The target is a lipocalin-like domain-containing protein from Cytophagales.

Target sequence: MNLIGNWQKTTDSECGKKYPAAIQFKANGLYEAQGDPKAAVHPTWDVGTFKLKHDTVSLSTSNDAVIDYQASEEAGTLTFRDPEGCTVAYRRL

Starting minibinder sequence: NMRKRIAERLRRIARAIYYYLKRKLRRELERLGVPPDVQEAILDALQIPYLAIRRAIFKYENQ

In silico complex, binder last:
Amino acid sequence: MNLIGNWQKTTDSECGKKYPAAIQFKANGLYEAQGDPKAAVHPTWDVGTFKLKHDTVSLSTSNDAVIDYQASEEAGTLTFRDPEGCTVAYRRL
Amino acid sequence: NMRKRIAERLRRIARAIYYYLKRKLRRELERLGVPPDVQEAILDALQIPYLAIRRAIFKYENQ
């Protein structure tokens, strides 16, 4: 699984609204949320660090908490499951 | 409780400043004709002081 690159959200679930419409994972170990000015009030993913270990992606969130997400990639779709069971999916741009 | 409220306000201010600076810097880099890959490298460097400020706010909140 290769996270590096730009991704656009393909799901619109109620629980997933707190996640950005676009996210970039960078080779320098940082990520940044992009392209969602309307979700800016209290974004969960803003700018932070990320680490991938097996199927777990650990992100430093907007409050500097580190949260582990279960991640999988299939057919160009990257899917995250948060600790509450919310699933959000992204397609590589 | 007061510390948490102050930290939340400081986070909003820091985030607003970061995106303001990023937007202004991107505009100037584009006006000056800086190549896109160099633009992204310069803008990526702006994340470091922003995250440092956020870390300081976090430490204040949790003293």

Every structure and outcome described here is a computed view of the interface, and none is a laboratory measurement.

The first step makes the mutation Phe58Lys in helix 2 of the binder, where the phenylalanine rests against target Asp64. The predicted effect is a tighter hold on the target, and the variant becomes the template for further mutation. Lys58 hydrogen-bonds to the backbone of target Asn63, while binder Leu51 loses contact with target Gly48. A flexible, positive side chain probably suits this acidic spot better than an aromatic ring.

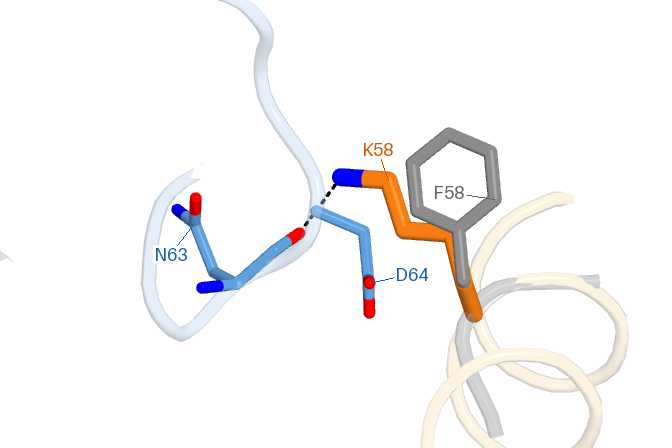
Phe58Lys beside target Asn63 and Asp64, with the old side chain in gray, the new one in orange and target residues in blue. Only one of the repeated predictions is pictured each time, with dashes for its possible hydrogen bonds; the text follows the consensus of the predictions, so the two can differ.

Step 2 is Arg11Tyr + Arg12Glu + Leu51Val. In helix 1, Arg11 touches target Asn63 and Arg12 has no stable partner; in helix 2, Leu51 lies on target Leu30 and Val47. The computed verdict is strongly detrimental, and the template stays. No reliable binding position emerges. Shortening the leucine may weaken a hydrophobic contact, but its effect cannot be separated from the loss of the arginines.

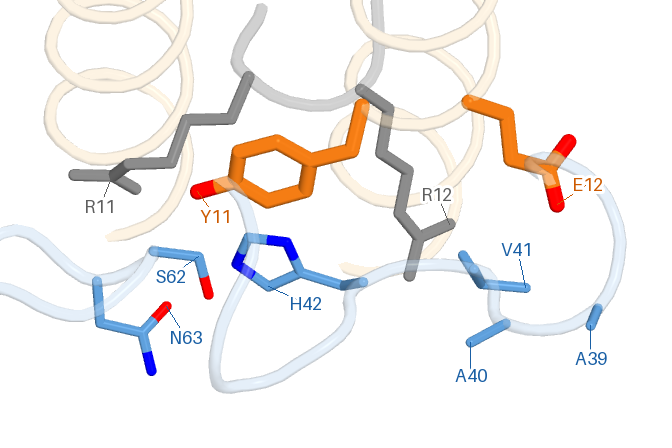
Arg11Tyr + Arg12Glu near target Ala39 to His42, Ser62 and Asn63.

Arg23Gly + Arg27Glu replaces helix 1 residues that make no lasting contact with the target. Predicted affinity shows essentially no departure from the template, which is retained. The new residues also stay clear of the target, which probably explains why even a charge reversal is tolerated.

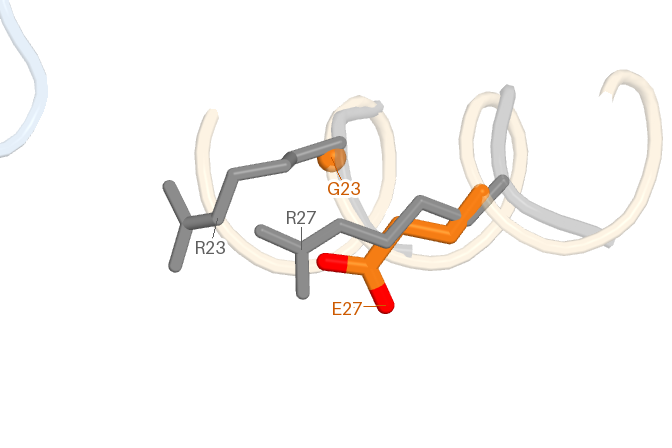
Arg23Gly + Arg27Glu, with no target residue near enough to draw.

Step 4 combines Arg12Gln + Ala14Leu + Gln47Ala. Neither helix 1 position engages the target, whereas Gln47 in helix 2 hydrogen-bonds to target Lys26 and Glu32 and lies against target Leu30 and Val47. The variant is predicted to be a much stronger binder and becomes the template.

Gln12 and Leu14 make no steady contacts, and Ala47 only grazes target Val47. Binder Asp44 gains a hydrogen bond to target Asn28 and contact with Leu30. Binder Arg15 trades its salt bridge with target Asp46 for a hydrogen bond to the Ser62 backbone, and binder Tyr18 leaves target Glu32. A smaller residue at position 47 may let the helix settle differently, and Leu14 may stabilize the binder itself, but no mutation can be credited alone.

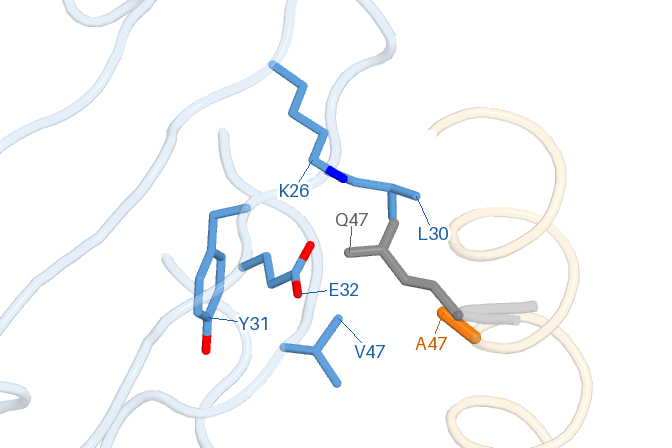
Gln47Ala facing target Lys26, Leu30, Tyr31, Glu32 and Val47.

Tyr18Phe + Tyr50Phe + Lys58Ser comes next. Both tyrosines rest on target Val47, Tyr50 also hydrogen-bonds to target Asp46, and Lys58 now lies against target Asp64. Of the two designs, the template is by far the better predicted binder and is kept. Both phenylalanines still reach target Val47, and Ser58 hydrogen-bonds to target Asp64 and the Asn63 backbone. The missing hydroxyl bond to target Asp46 and the lost positive charge are both plausible costs.

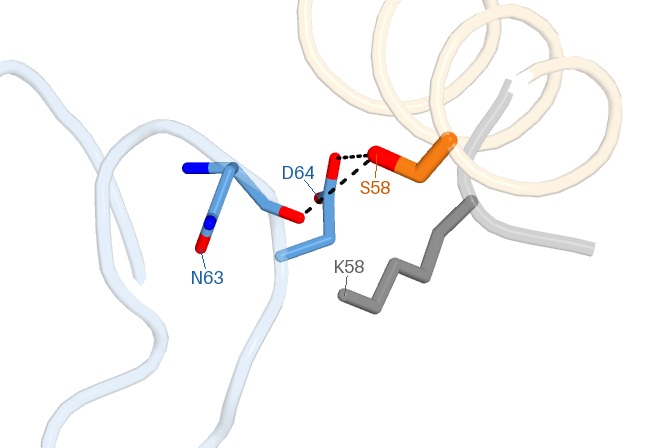
Lys58Ser beside target Asn63 and Asp64.

Step 6, Tyr50Asp, alters only the helix 2 tyrosine that spans target Asp46 and Val47. Swapped into the template, it severely impairs predicted binding and is dropped. The binder has no well-defined placement. Aspartate lacks both the ring and the hydroxyl donor, and its charge probably repels target Asp46.

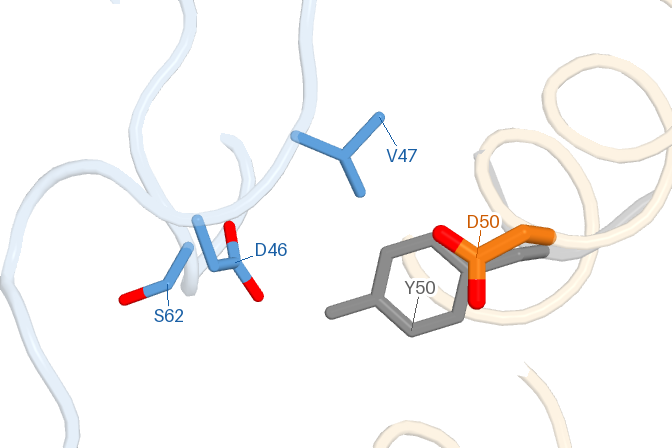
Tyr50Asp near target Asp46, Val47 and Ser62.

Step 7 introduces Arg15Thr + Tyr19Asn + Lys58Gln. In helix 1, Arg15 hydrogen-bonds to target His42 and the Ser62 backbone, and Tyr19 brushes target His42, Asp46 and Val47; Lys58 contacts target Asp64. The modelled hold becomes much looser, so the template stands. Thr15 touches target His42 without the hydrogen bonds, Asn19 has no steady partner, and Gln58 remains on target Asp64. Shorter reach and less positive charge near the acidic target residues may both contribute.

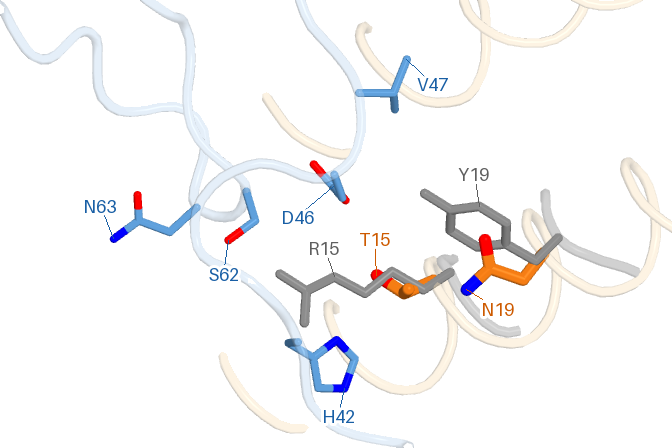
Arg15Thr + Tyr19Asn near target His42, Asp46, Val47, Ser62 and Asn63.

Tyr50Phe + Lys58Glu changes the tyrosine bonded to target Asp46 and the lysine beside target Asp64. The pair is computed to be highly detrimental and is not adopted. Phe50 keeps only its contact with target Val47, and Glu58 places a negative charge against target Asp64, although binder Arg55 gains a salt bridge there. As in step 5, the hydroxyl and the positive charge disappear together, so their shares of the loss are unknown.

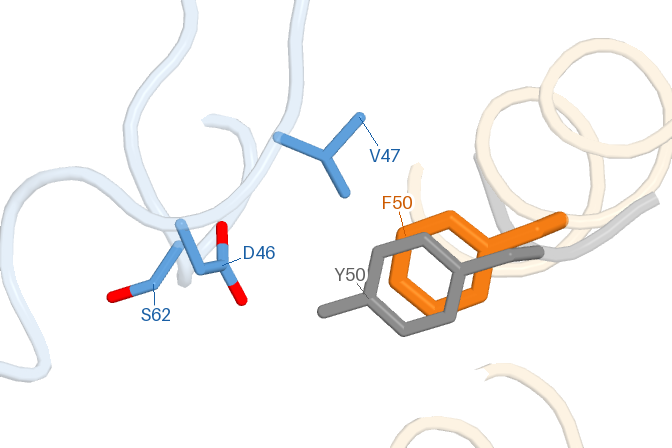
Tyr50Phe near target Asp46, Val47 and Ser62.

Step 9 is Arg54Asn. This helix 2 arginine forms salt bridges with target Asp46 and Asp64, hydrogen-bonds to the backbone of target Val47 and Thr61, and rests on target Ser62. Predicted affinity declines steeply, and the template is unchanged. No convincing complex is found. Asparagine is probably too short to span these partners, and it has no charge to offer the aspartates.

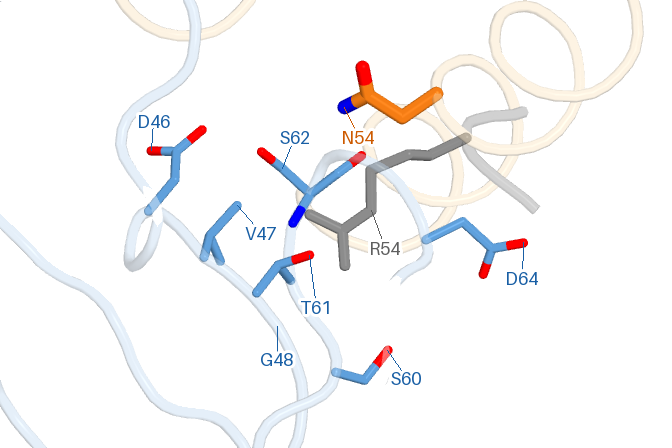
Arg54Asn among target Asp46, Val47, Gly48, Ser60 to Ser62 and Asp64.

Leu51Lys + Arg54Asn + Lys58His alters successive turns of helix 2: the leucine on target Val47 and Gly48, the arginine between the aspartates, and the lysine by target Asp64. This variant is expected to bind far more weakly than the template and is set aside. Its position on the target is unresolved. Arg54Asn alone already has this effect, so little can be inferred about the other mutations.

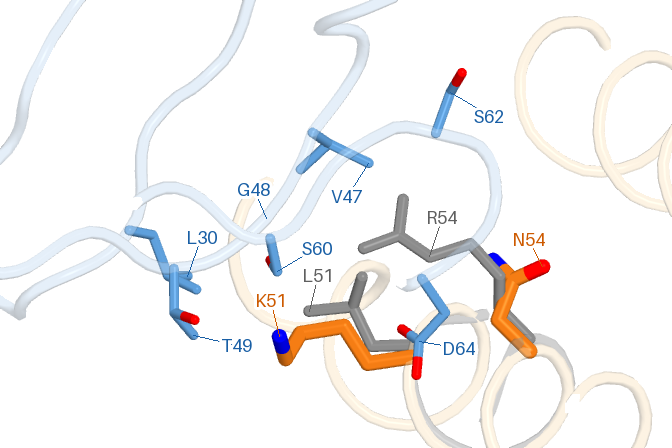
Arg54Asn + Leu51Lys, overlaid on the template's pose, near target Leu30, Val47 to Thr49, Ser60, Ser62 and Asp64.

Arg54Ile puts a branched hydrophobic residue in place of the arginine linking target Asp46 and Asp64. Between template and variant, the prediction heavily favors the template, which remains. Ile54 lies against target Asn63 and Asp64 but forms no salt bridges or hydrogen bonds. Binder Arg15 and Tyr19 pick up polar contacts with target Asp46, apparently without compensating. Together with step 9, this suggests that the site needs arginine's reach, charge and hydrogen-bond donors.

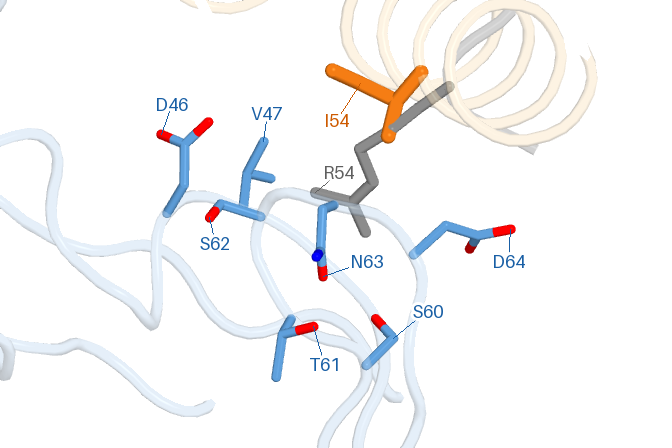
Arg54Ile among target Asp46, Val47 and Ser60 to Asp64.

Step 12 applies Arg11Val + Tyr19Arg + Leu51Phe. Arg11 touches target Asn63, Tyr19 skims target His42, Asp46 and Val47, and Leu51 covers target Val47 and Gly48. The mutations sharply impair modelled binding and are not carried forward. Val11 hardly reaches target Ser62, Arg19 hydrogen-bonds to the backbone of target Ala33, and Phe51 adds contact with target Leu30. Binder Arg15 loses its bond to target Ser62, and binder Lys22 comes close to the like charge of target Lys26. These rearrangements may outweigh the new contacts.

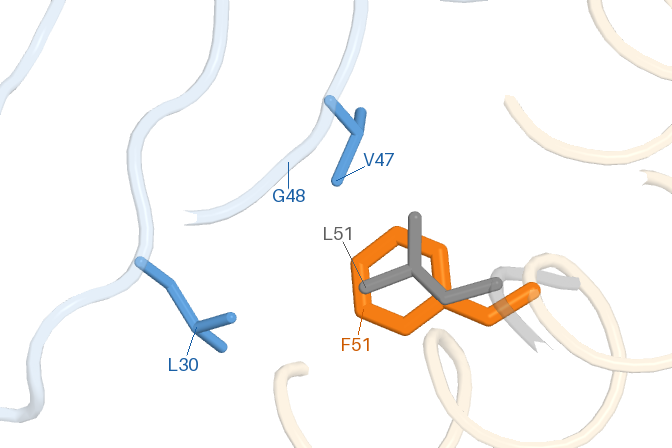
Leu51Phe against target Leu30, Val47 and Gly48.

Ala47Tyr + Lys58Thr replaces the alanine at the edge of target Val47 and the lysine on target Asp64. The predicted hold is far looser, and the template is kept. Tyr47 spreads over target Leu30, Val47, Gly48 and Thr49, and Thr58 hydrogen-bonds to target Asp64. The whole binder shifts, however: its Arg15 loses the bonds to target His42 and Ser62, and its Glu40 loses a salt bridge with target Lys26. The bulky ring may displace the helix, though the lost charge could also matter.

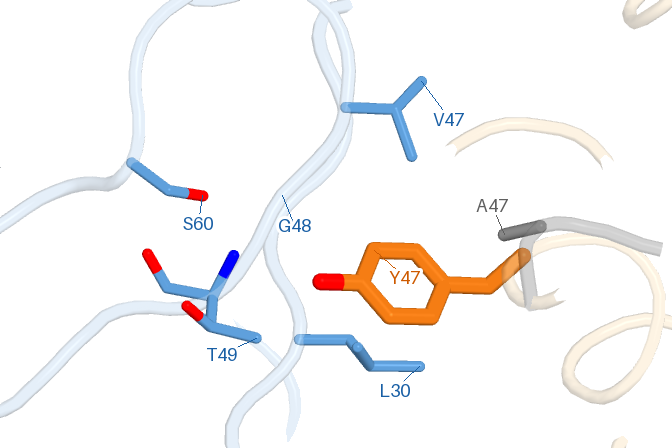
Ala47Tyr against target Leu30, Val47 to Thr49 and Ser60.

Step 14, Ala47Gly + Arg55Asn, changes the same alanine and a helix 2 arginine resting on target Asp64. The computed verdict is markedly detrimental, leaving the template in place. Gly47 only grazes target Leu30, and Asn55 scarcely meets target Asp64. Binder Arg11 leaves target Asn63, and binder Arg15 exchanges target His42 for Asp46. Glycine may destabilize the helix, while asparagine removes a charge that probably complements target Asp64.

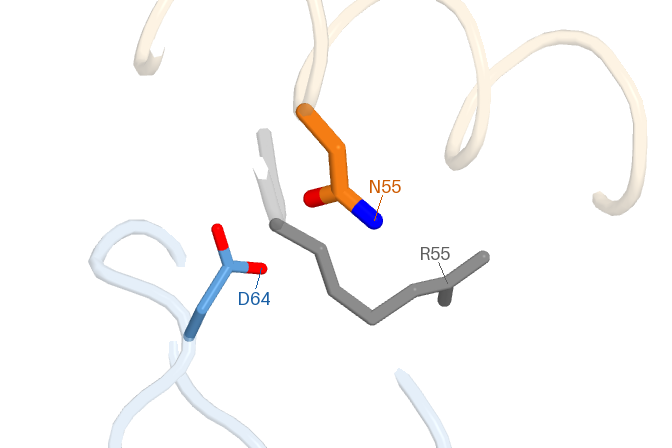
Arg55Asn beside target Asp64.

Tyr18Asn + Asp44Asn + Arg54Phe involves the tyrosine on target Val47, the aspartate engaging target Lys26, Asn28 and Leu30, and the arginine between target Asp46 and Asp64. Predicted affinity falls far below that of the template, which is retained. No dependable binding mode is obtained. Losing Arg54 is probably sufficient to explain this, so the roles of Tyr18 and Asp44 remain open.

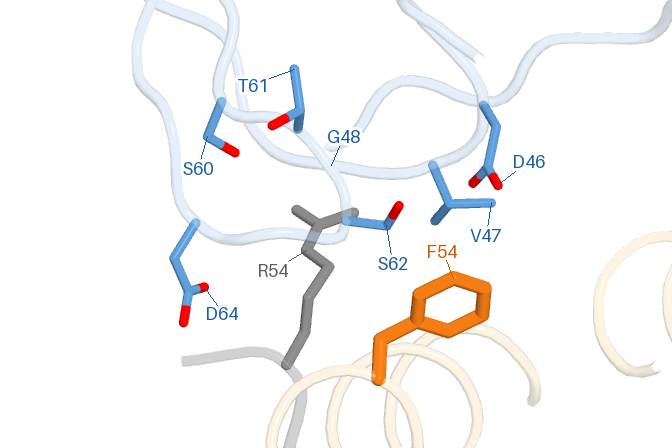
Arg54Phe among target Asp46, Val47, Gly48, Ser60 to Ser62 and Asp64.

Step 16 is Tyr19Phe + Lys58Arg, at the tyrosine that lightly touches target His42, Asp46 and Val47 and the lysine on target Asp64. The variant is predicted to be a stronger binder and replaces the template. Phe19 now sits firmly on those same target residues. Arg58 hydrogen-bonds to the backbone of target Asn63 and contacts Asp64 and Ala65. Binder Arg15 moves a hydrogen bond from target His42 to Asn63, and binder Tyr50 loses contact with target Val47. Closer ring packing and a longer positive side chain may both help, but neither is tested alone.

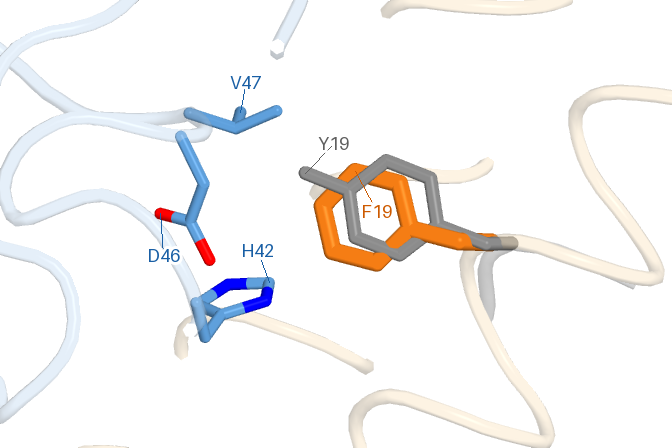
Tyr19Phe against target His42, Asp46 and Val47.

This variant, carrying Arg12Gln + Ala14Leu + Tyr19Phe + Gln47Ala + Phe58Arg, is the best design overall. It is predicted to bind far better than the starting design, with a confidently modelled interface.

Final sequence: NMRKRIAERLRQILRAIYFYLKRKLRRELERLGVPPDVQEAILDALAIPYLAIRRAIRKYENQ

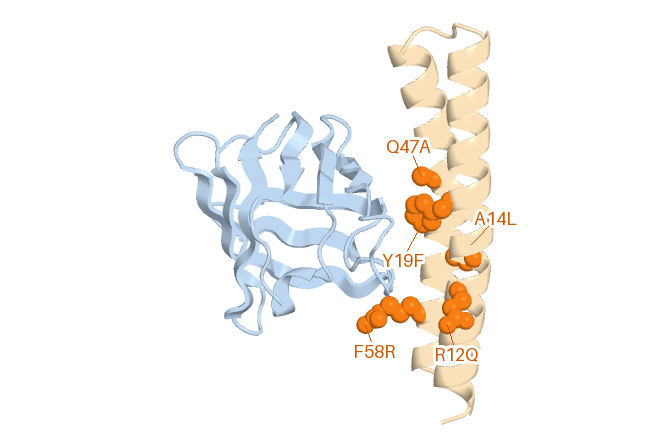
The final complex, with the target in pale blue, the binder in pale orange and side chains that differ from the start as orange spheres.

The predictions favor a binder that meets target Asp46 and Asp64 with positive charge and hydrogen-bond donors. Single mutations give the clearest support to Arg54, which bridges both aspartates, to Tyr50, whose hydroxyl bonds to target Asp46, and to a basic residue at position 58. Evidence from combined mutations also favors Arg15 by target His42, Ser62 and Asn63, and Arg55 by target Asp64.

Around target Val47, the preferred design places aromatic rings at binder positions 18 and 19, leucine at 51 and a small, helix-forming alanine at 47. At the edge, binder Glu40 and Asp44 pair with target Lys26, and binder Lys22 and Arg26 with target Glu32, although none is tested alone. The predictions argue against replacing Arg54 or placing acidic residues beside the target aspartates and, less directly, against bulk or glycine at binder position 47.